A nanobody against a transcriptional regulator

The binder covers a mostly helical surface of its target, a transcriptional regulator, where acidic and basic side chains lie among nonpolar ones.

Target sequence: MILLVQYVATIIQVRHYKKYVDKIVSHYKGKEGYFLYSGMNRRKFSSGAMAMIVVNKDYVIEDCYILKGISVFSKFKKYEKYIGHHVAKILDDHHEFTENAAGKKRQIPSLLAALSMAAENAIVSISKKKLSI

Starting nanobody: QVQLVESGGGLVQAGGTLKLSCAASGSITSILYEAWYRQAPGKQRELVASIINEDYTSYADSVKGRFTISKDNAENTLYLRMNSLKPEDTAVYYCKALVLEGDQTYHYWGQGTQVTVSS

Predicted complex (target, then binder):
């Protein structure tokens, strides 16, 4: 019973994620030089987060969407904080938080963790282009 | 396995200049992100400057216009040129890197170098 419920919930979450990805992609249809990266940080009681960033060819964030609380009822919202910044700004904030929190035994916010995963995925993509010249 | 080793710290009078270096060695496919942090006595470690490739840089407000971050990709060496040093710049300076090793990413810290600015 518990495994079946968890499996069904996972399927619903994947479908919700895919619907929203398709929505973002359709908004950028016909536009060149934009790339989508995503990240997720799962926590108990649906307290995790997801993030999606749209970056241009210089890895400046054109758009950012977040989901707080990973559940079937949560909806993505536009997130203004990082728009206009290089993806590195997210990593700067993440690393600064983890260093300042280490002695206080506080977890990094799930949203910042999800955003950081998206930013790292973007930077790895830059590195792969550089290596494949 | 990657090691980061800082050098170039020391004692300098206010208004002086220092250049810090951070040499990276080991199994490196590429270095994705690099930064300088500092920690003054009794304070939290703070971000000073960060760099991705040779073109993108970011600085803390307290050091803008005085400090310059740069790197030499051929030597896997990160630099911090510190001009117009003030006593409040006194801290242990650490380098940090996000490194791609094969197809995995890893975070590394150096052990730090002391910078002391006297009046």
């Amino acid at each position: 019973m518990i495994l079946l419920v968890q499996y069904v919930a996972t399927i619903i979450q994947v479908r919700h994620y895919k619907k929203y990805v398709d929505k973002i992609v359709s908004h950028y249809k016909g536009k060149e030089g934009y790339f989508l990266y995503s990240g997720m940080n799962r926590r108990k009681f649906s307290s995790g987060a997801m993030a999606m960033i749209v970056v241009n060819k210089d890895y400046v964030i054109e758009d950012c969407y977040i989901l707080k609380g990973i559940s079937v009822f949560s909806k993505f919202k536009k997130y203004e904080k990082y728009i206009g910044h290089h993806v590195a700004k997210i990593l700067d904030d993440h690393h600064e938080f983890t260093e300042n929190a280490a002695g206080k035994k506080r977890q990094i916010p799930s949203l910042l963790a999800a955003l950081s995963m998206a930013a790292e995925n973007a930077i790895v993509s830059i590195s792969k282009k550089k290596l494949s010249i | 396995q990657v090691q980061l080793v800082e050098s170039g710290g020391g004692l300098v009078q206010a208004g002086g200049t220092l250049k810090l270096s951070c040499a990276a060695s080991g199994s490196i496919t590429s270095i994705l992100y690099e930064a300088w942090y500092r920690q003054a006595p009794g304070k939290q470690r703070e971000l000073v400057a960060s760099i991705i490739n040779e073109d993108y840089t970011s600085y803390a407000d307290s050091v803008k216009g005085r400090f310059t971050i740069s790197k030499d990709n051929a030597e896997n060496t990160l630099y911090l040129r510190m001009n117009s040093l003030k006593p409040e710049d006194t801290a242990v300076y650490y380098c940090k890197a996000l490194v791609l090793e094969g197809d995995q990413t890893y975070h590394y810290w150096g052990q730090g170098t002391q910078v002391t600015v006297s009046s």

Residues are numbered sequentially along each chain, not by an antibody scheme. All structures and outcomes here are computed predictions of the interface, not measurements. Each candidate is built on and compared with the working design, the best so far.

The first candidate is Lys96Ser, in the binder's CDR3, where the lysine rests against target His95. It is predicted to bind more weakly. No reliable placement on the target emerges, perhaps because serine is too short to reach the histidine.

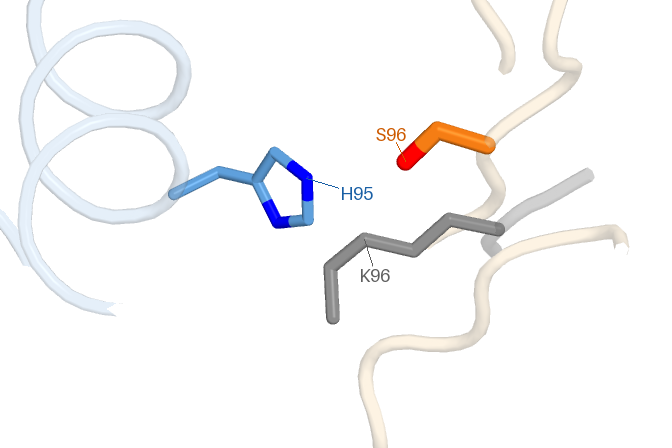
Lys96Ser near target His95, with the old side chain gray, the new one orange and the target blue. Dashes in these pictures mark polar contacts in a single prediction; a bond that most other predictions lack is treated as absent in the text.

Ile52Ala shortens a CDR2 side chain that touches target Ala88 and Ile123. It comes out far ahead in the prediction and becomes the working design. Alanine only grazes target His86 and Ala88, but binder Tyr56 and Ser58 gain hydrogen bonds to target Asp92, while binder Leu47 loses its backbone bond to target Glu96. Removing bulk probably lets CDR2 settle closer.

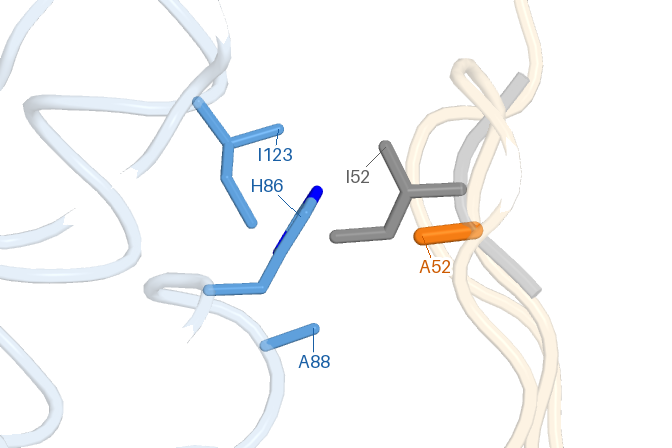
Ile52Ala with target His86, Ala88 and Ile123.

Tyr33Phe removes the hydroxyl from a CDR1 residue that contacts target Ala88 and Leu91 and hydrogen-bonds to Asp92. The candidate is expected to be a much weaker binder. The nanobody shifts, the ring lies against target Ala88, Lys89 and Asp92, and binder Ser58 also loses its bond to Asp92. That carboxylate seems to need a hydrogen-bond donor here.

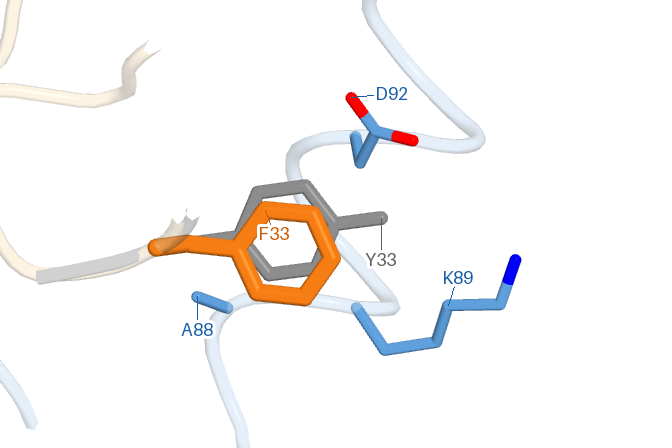
Tyr33Phe with target Ala88, Lys89 and Asp92, the old binder overlaid on the new pose.

Leu100Pro replaces a CDR3 leucine that leans on target Lys128. The prediction puts it far behind, with no dependable binding arrangement. Proline restricts the backbone and may bend the loop away.

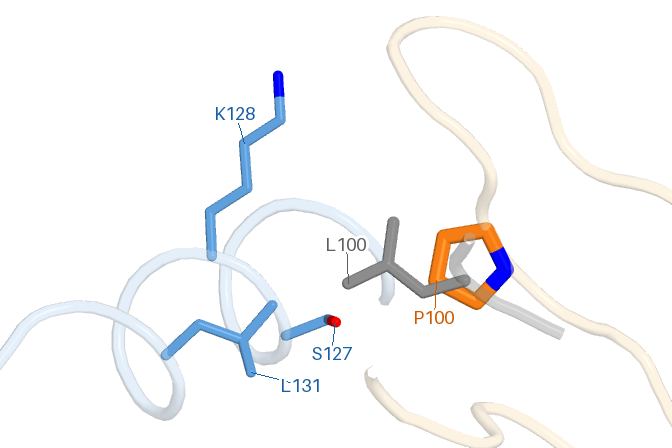
Leu100Pro near target Ser127, Lys128 and Leu131.

Next comes Leu32Met/Asn53Arg/Glu54Met/Leu98Gly. Binder Leu32 touches target Ile123 and Val124, Asn53 brushes His86, Glu54 meets Tyr59 and forms a salt bridge with Lys130, and Leu98 touches Glu120. Together these swaps are predicted to bind much more weakly. The complex is left uncertain; losing the salt bridge or the leucine contacts could matter, but no single swap can be blamed.

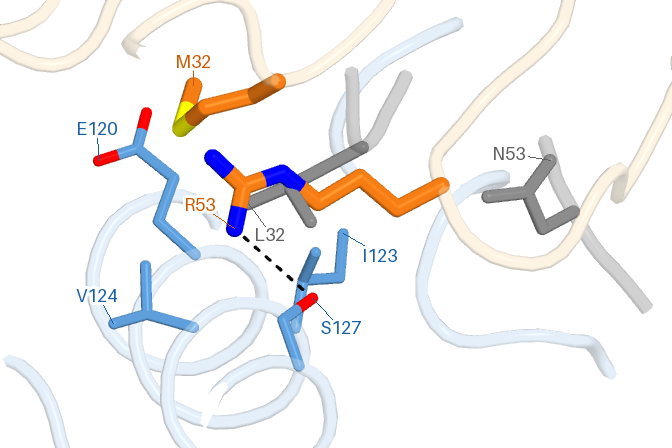
Leu32Met and Asn53Arg, shown with target Glu120, Ile123, Val124 and Ser127.

Leu98Phe alone enlarges the CDR3 residue lying against target Glu120. This candidate is predicted to bind more tightly and is carried forward. The ring keeps that contact and reaches target Ile123 and Val124, plausibly covering more nonpolar surface.

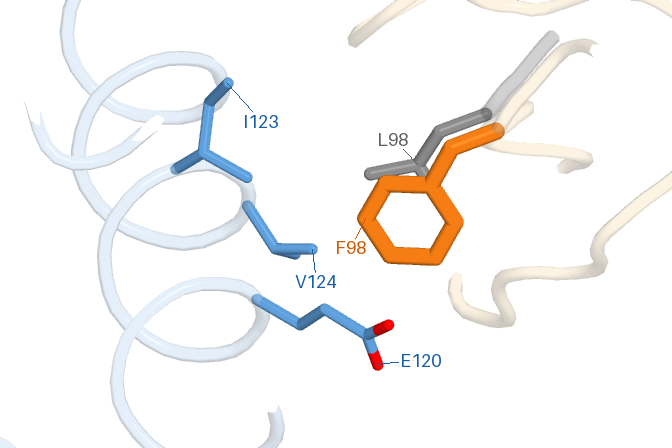
Leu98Phe with target Glu120, Ile123 and Val124.

Val99Ile alters a CDR3 residue with no lasting target contact. Predicted binding is essentially unchanged, so the working design stays. Isoleucine finds no partner either, which may explain the tie, although binder Ser30 picks up a hydrogen bond to target Ser127.

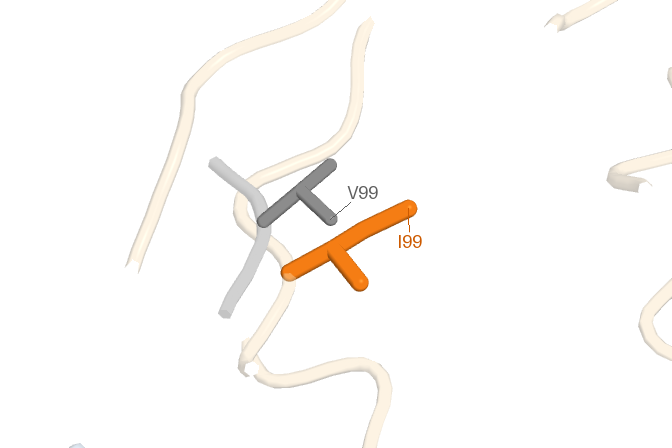
Val99Ile, with no target residue near enough to draw.

Tyr33Asn returns to the tyrosine that touches target Ala88 and Leu91 and bonds to Asp92. A much weaker binder is expected, and its position on the target is unresolved. Asparagine can donate a hydrogen bond, but probably lacks the reach and packing surface of a ring.

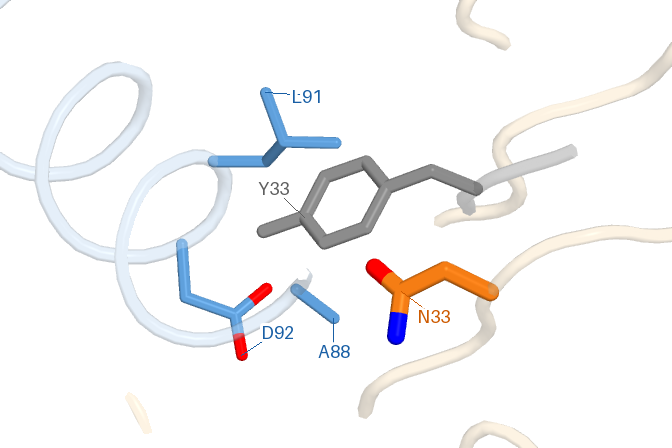
Tyr33Asn near target Ala88, Leu91 and Asp92.

Ser50Arg/Leu100Met/Asp103Ser/Tyr108Phe spans CDR2 and CDR3. Binder Ser50 hydrogen-bonds to target Asp92, Leu100 contacts Lys128, Asp103 skims that lysine, and Tyr108 has no regular partner. The combination comes out far behind in the prediction. No convincing complex forms; arginine might crowd the space beside Asp92, though the swaps cannot be separated.

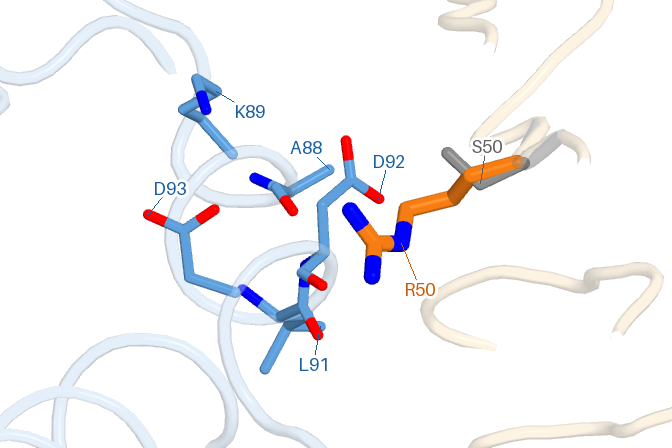
Ser50Arg near target Ala88, Lys89, Leu91, Asp92 and Asp93, the variant overlaid on the earlier pose.

Ser50Ile changes only the serine bonded to target Asp92. It is predicted to bind far more weakly, without a trustworthy pose. Isoleucine adds bulk and cannot donate that bond, suggesting that this spot suits a small polar residue.

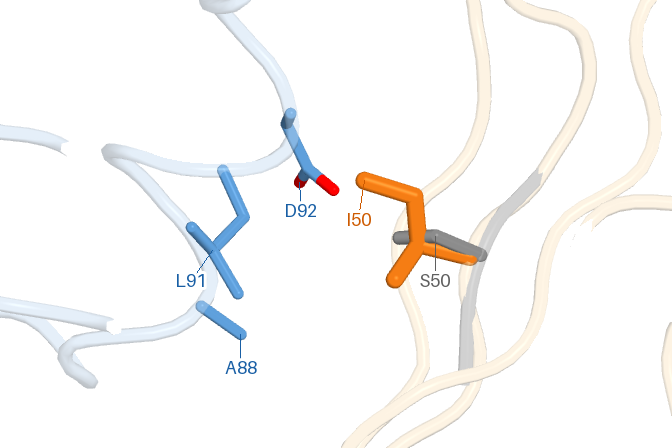
Ser50Ile near target Ala88, Leu91 and Asp92, the variant overlaid on the earlier pose.

Ser58Thr adds a methyl group to another CDR2 serine bonded to target Asp92. The expected result is a much weaker binder. The nanobody moves, threonine meets target His85 instead, and binder Tyr56 and Phe98 lose their packing against target Asp92 and Ile123, respectively. The branch may not fit where serine does.

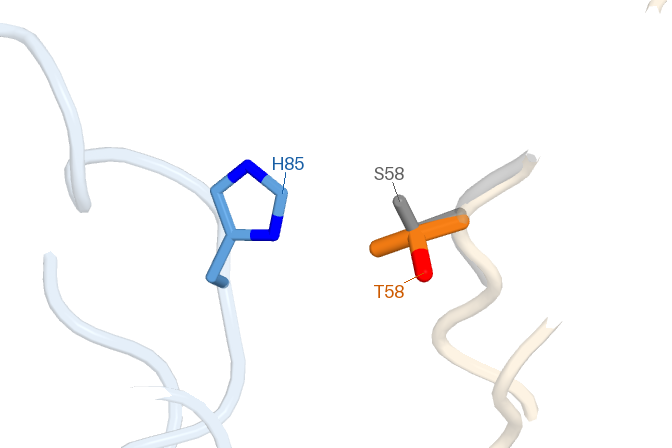
Ser58Thr with target His85, the old binder overlaid on the new pose.

Ala52Ser puts a hydroxyl on the alanine that lightly touches target His86, Ala88 and Ile123. It falls far behind in the prediction, and its placement is uncertain. Burying a polar group beside nonpolar residues may be costly; with the isoleucine result, this suggests the site prefers something both small and nonpolar.

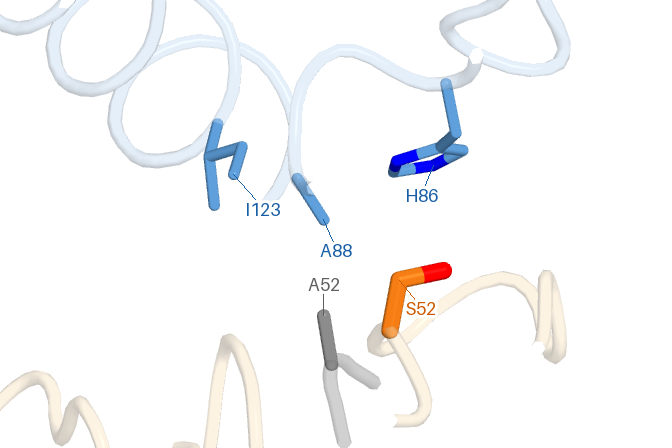
Ala52Ser near target His86, Ala88 and Ile123.

Tyr56Thr removes a CDR2 ring that lies across target His86, Ala88 and Asp92 and hydrogen-bonds to the aspartate. Much weaker binding is predicted. No clear pose appears, probably because threonine can neither cover that surface nor extend its hydroxyl as far.

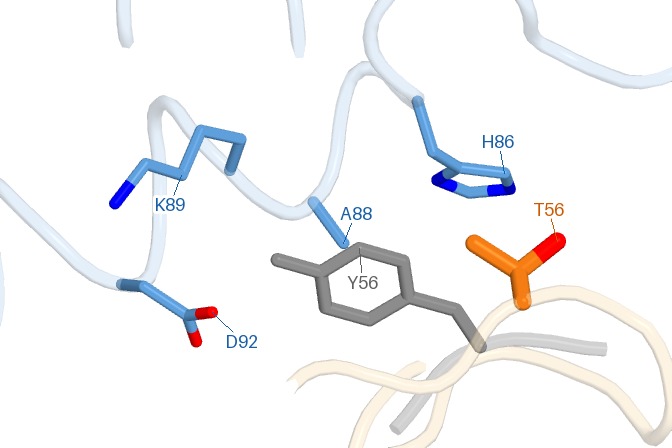
Tyr56Thr near target His86, Ala88, Lys89 and Asp92.

Phe98Asn replaces the ring touching target Glu120, Ile123 and Val124. It comes out about level in the prediction, and phenylalanine stays. The binder shifts and asparagine hydrogen-bonds to Glu120, while binder Leu100 moves to target Val124 and binder Thr105 to Glu120. A polar bond and rearranged contacts apparently compensate for the ring.

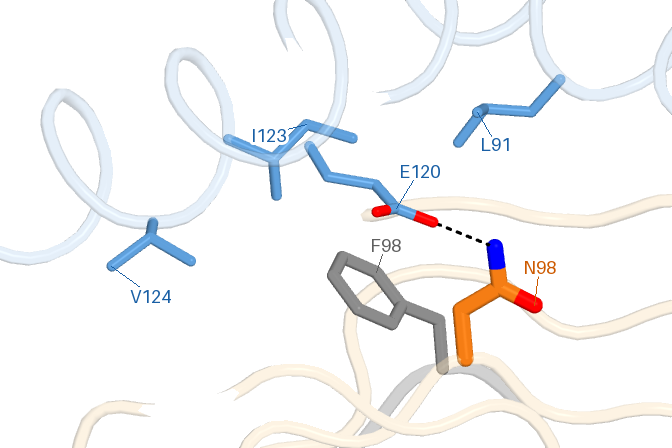
Phe98Asn with target Leu91, Glu120, Ile123 and Val124.

Tyr33His/Val99Ile/Glu101Val/His107Tyr changes CDR1 and CDR3. Binder Tyr33 touches target Ala88 and Leu91 and bonds to Asp92, Val99 and Glu101 have no persistent contacts, and His107 hydrogen-bonds to target Glu120. The candidate is expected to be a stronger binder and becomes the working design. His33 keeps the Leu91 contact and the Asp92 bond, Tyr107 touches and hydrogen-bonds to both His95 and Glu120, and Ile99 and Val101 remain without partners. Elsewhere, binder Ser30 bonds to target Ser127 and binder Gln44 to the backbone of target Asn100, while Ser58 loses its bond to Asp92. Tyrosine's bridging could help, but the gain belongs to the whole set.

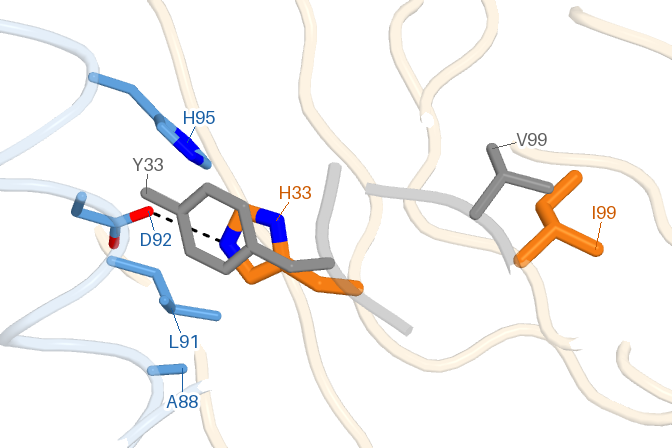
Tyr33His and Val99Ile, shown with target Ala88, Leu91, Asp92 and His95.

The best design overall carries Tyr33His/Ile52Ala/Leu98Phe/Val99Ile/Glu101Val/His107Tyr. It has a confidently modelled interface and is predicted to bind far more tightly than the start.

Final nanobody: QVQLVESGGGLVQAGGTLKLSCAASGSITSILHEAWYRQAPGKQRELVASIANEDYTSYADSVKGRFTISKDNAENTLYLRMNSLKPEDTAVYYCKAFILVGDQTYYYWGQGTQVTVSS

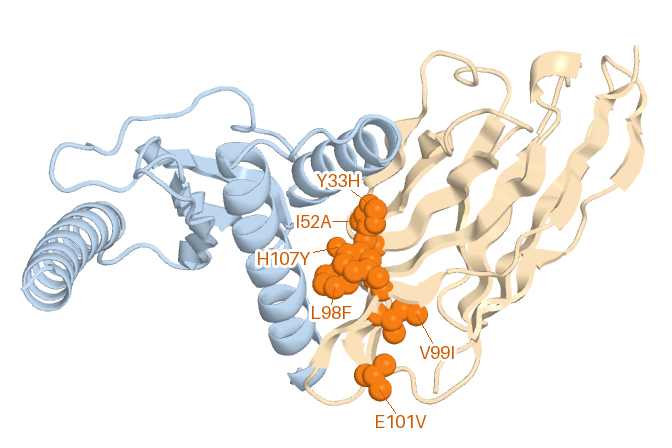
The final complex, with the target pale blue, the binder pale orange and the changed side chains as orange spheres.

The predictions favor surrounding target Asp92 with well-fitted hydrogen-bond donors from the binder: a donor-bearing ring at 33, serine at 50 and tyrosine at 56. They favor alanine at binder position 52, and either phenylalanine or asparagine at 98, facing target Glu120. The best model also uses binder Tyr107 to bridge target His95 and Glu120, and keeps salt bridges from binder Arg45 to target Glu99 and binder Glu54 to target Lys130, though none of these is tested alone. In the binder, the predictions argue against bulk at 50, bulk or polarity at 52, threonine at 58, shortening Tyr56 or Lys96, and proline at 100.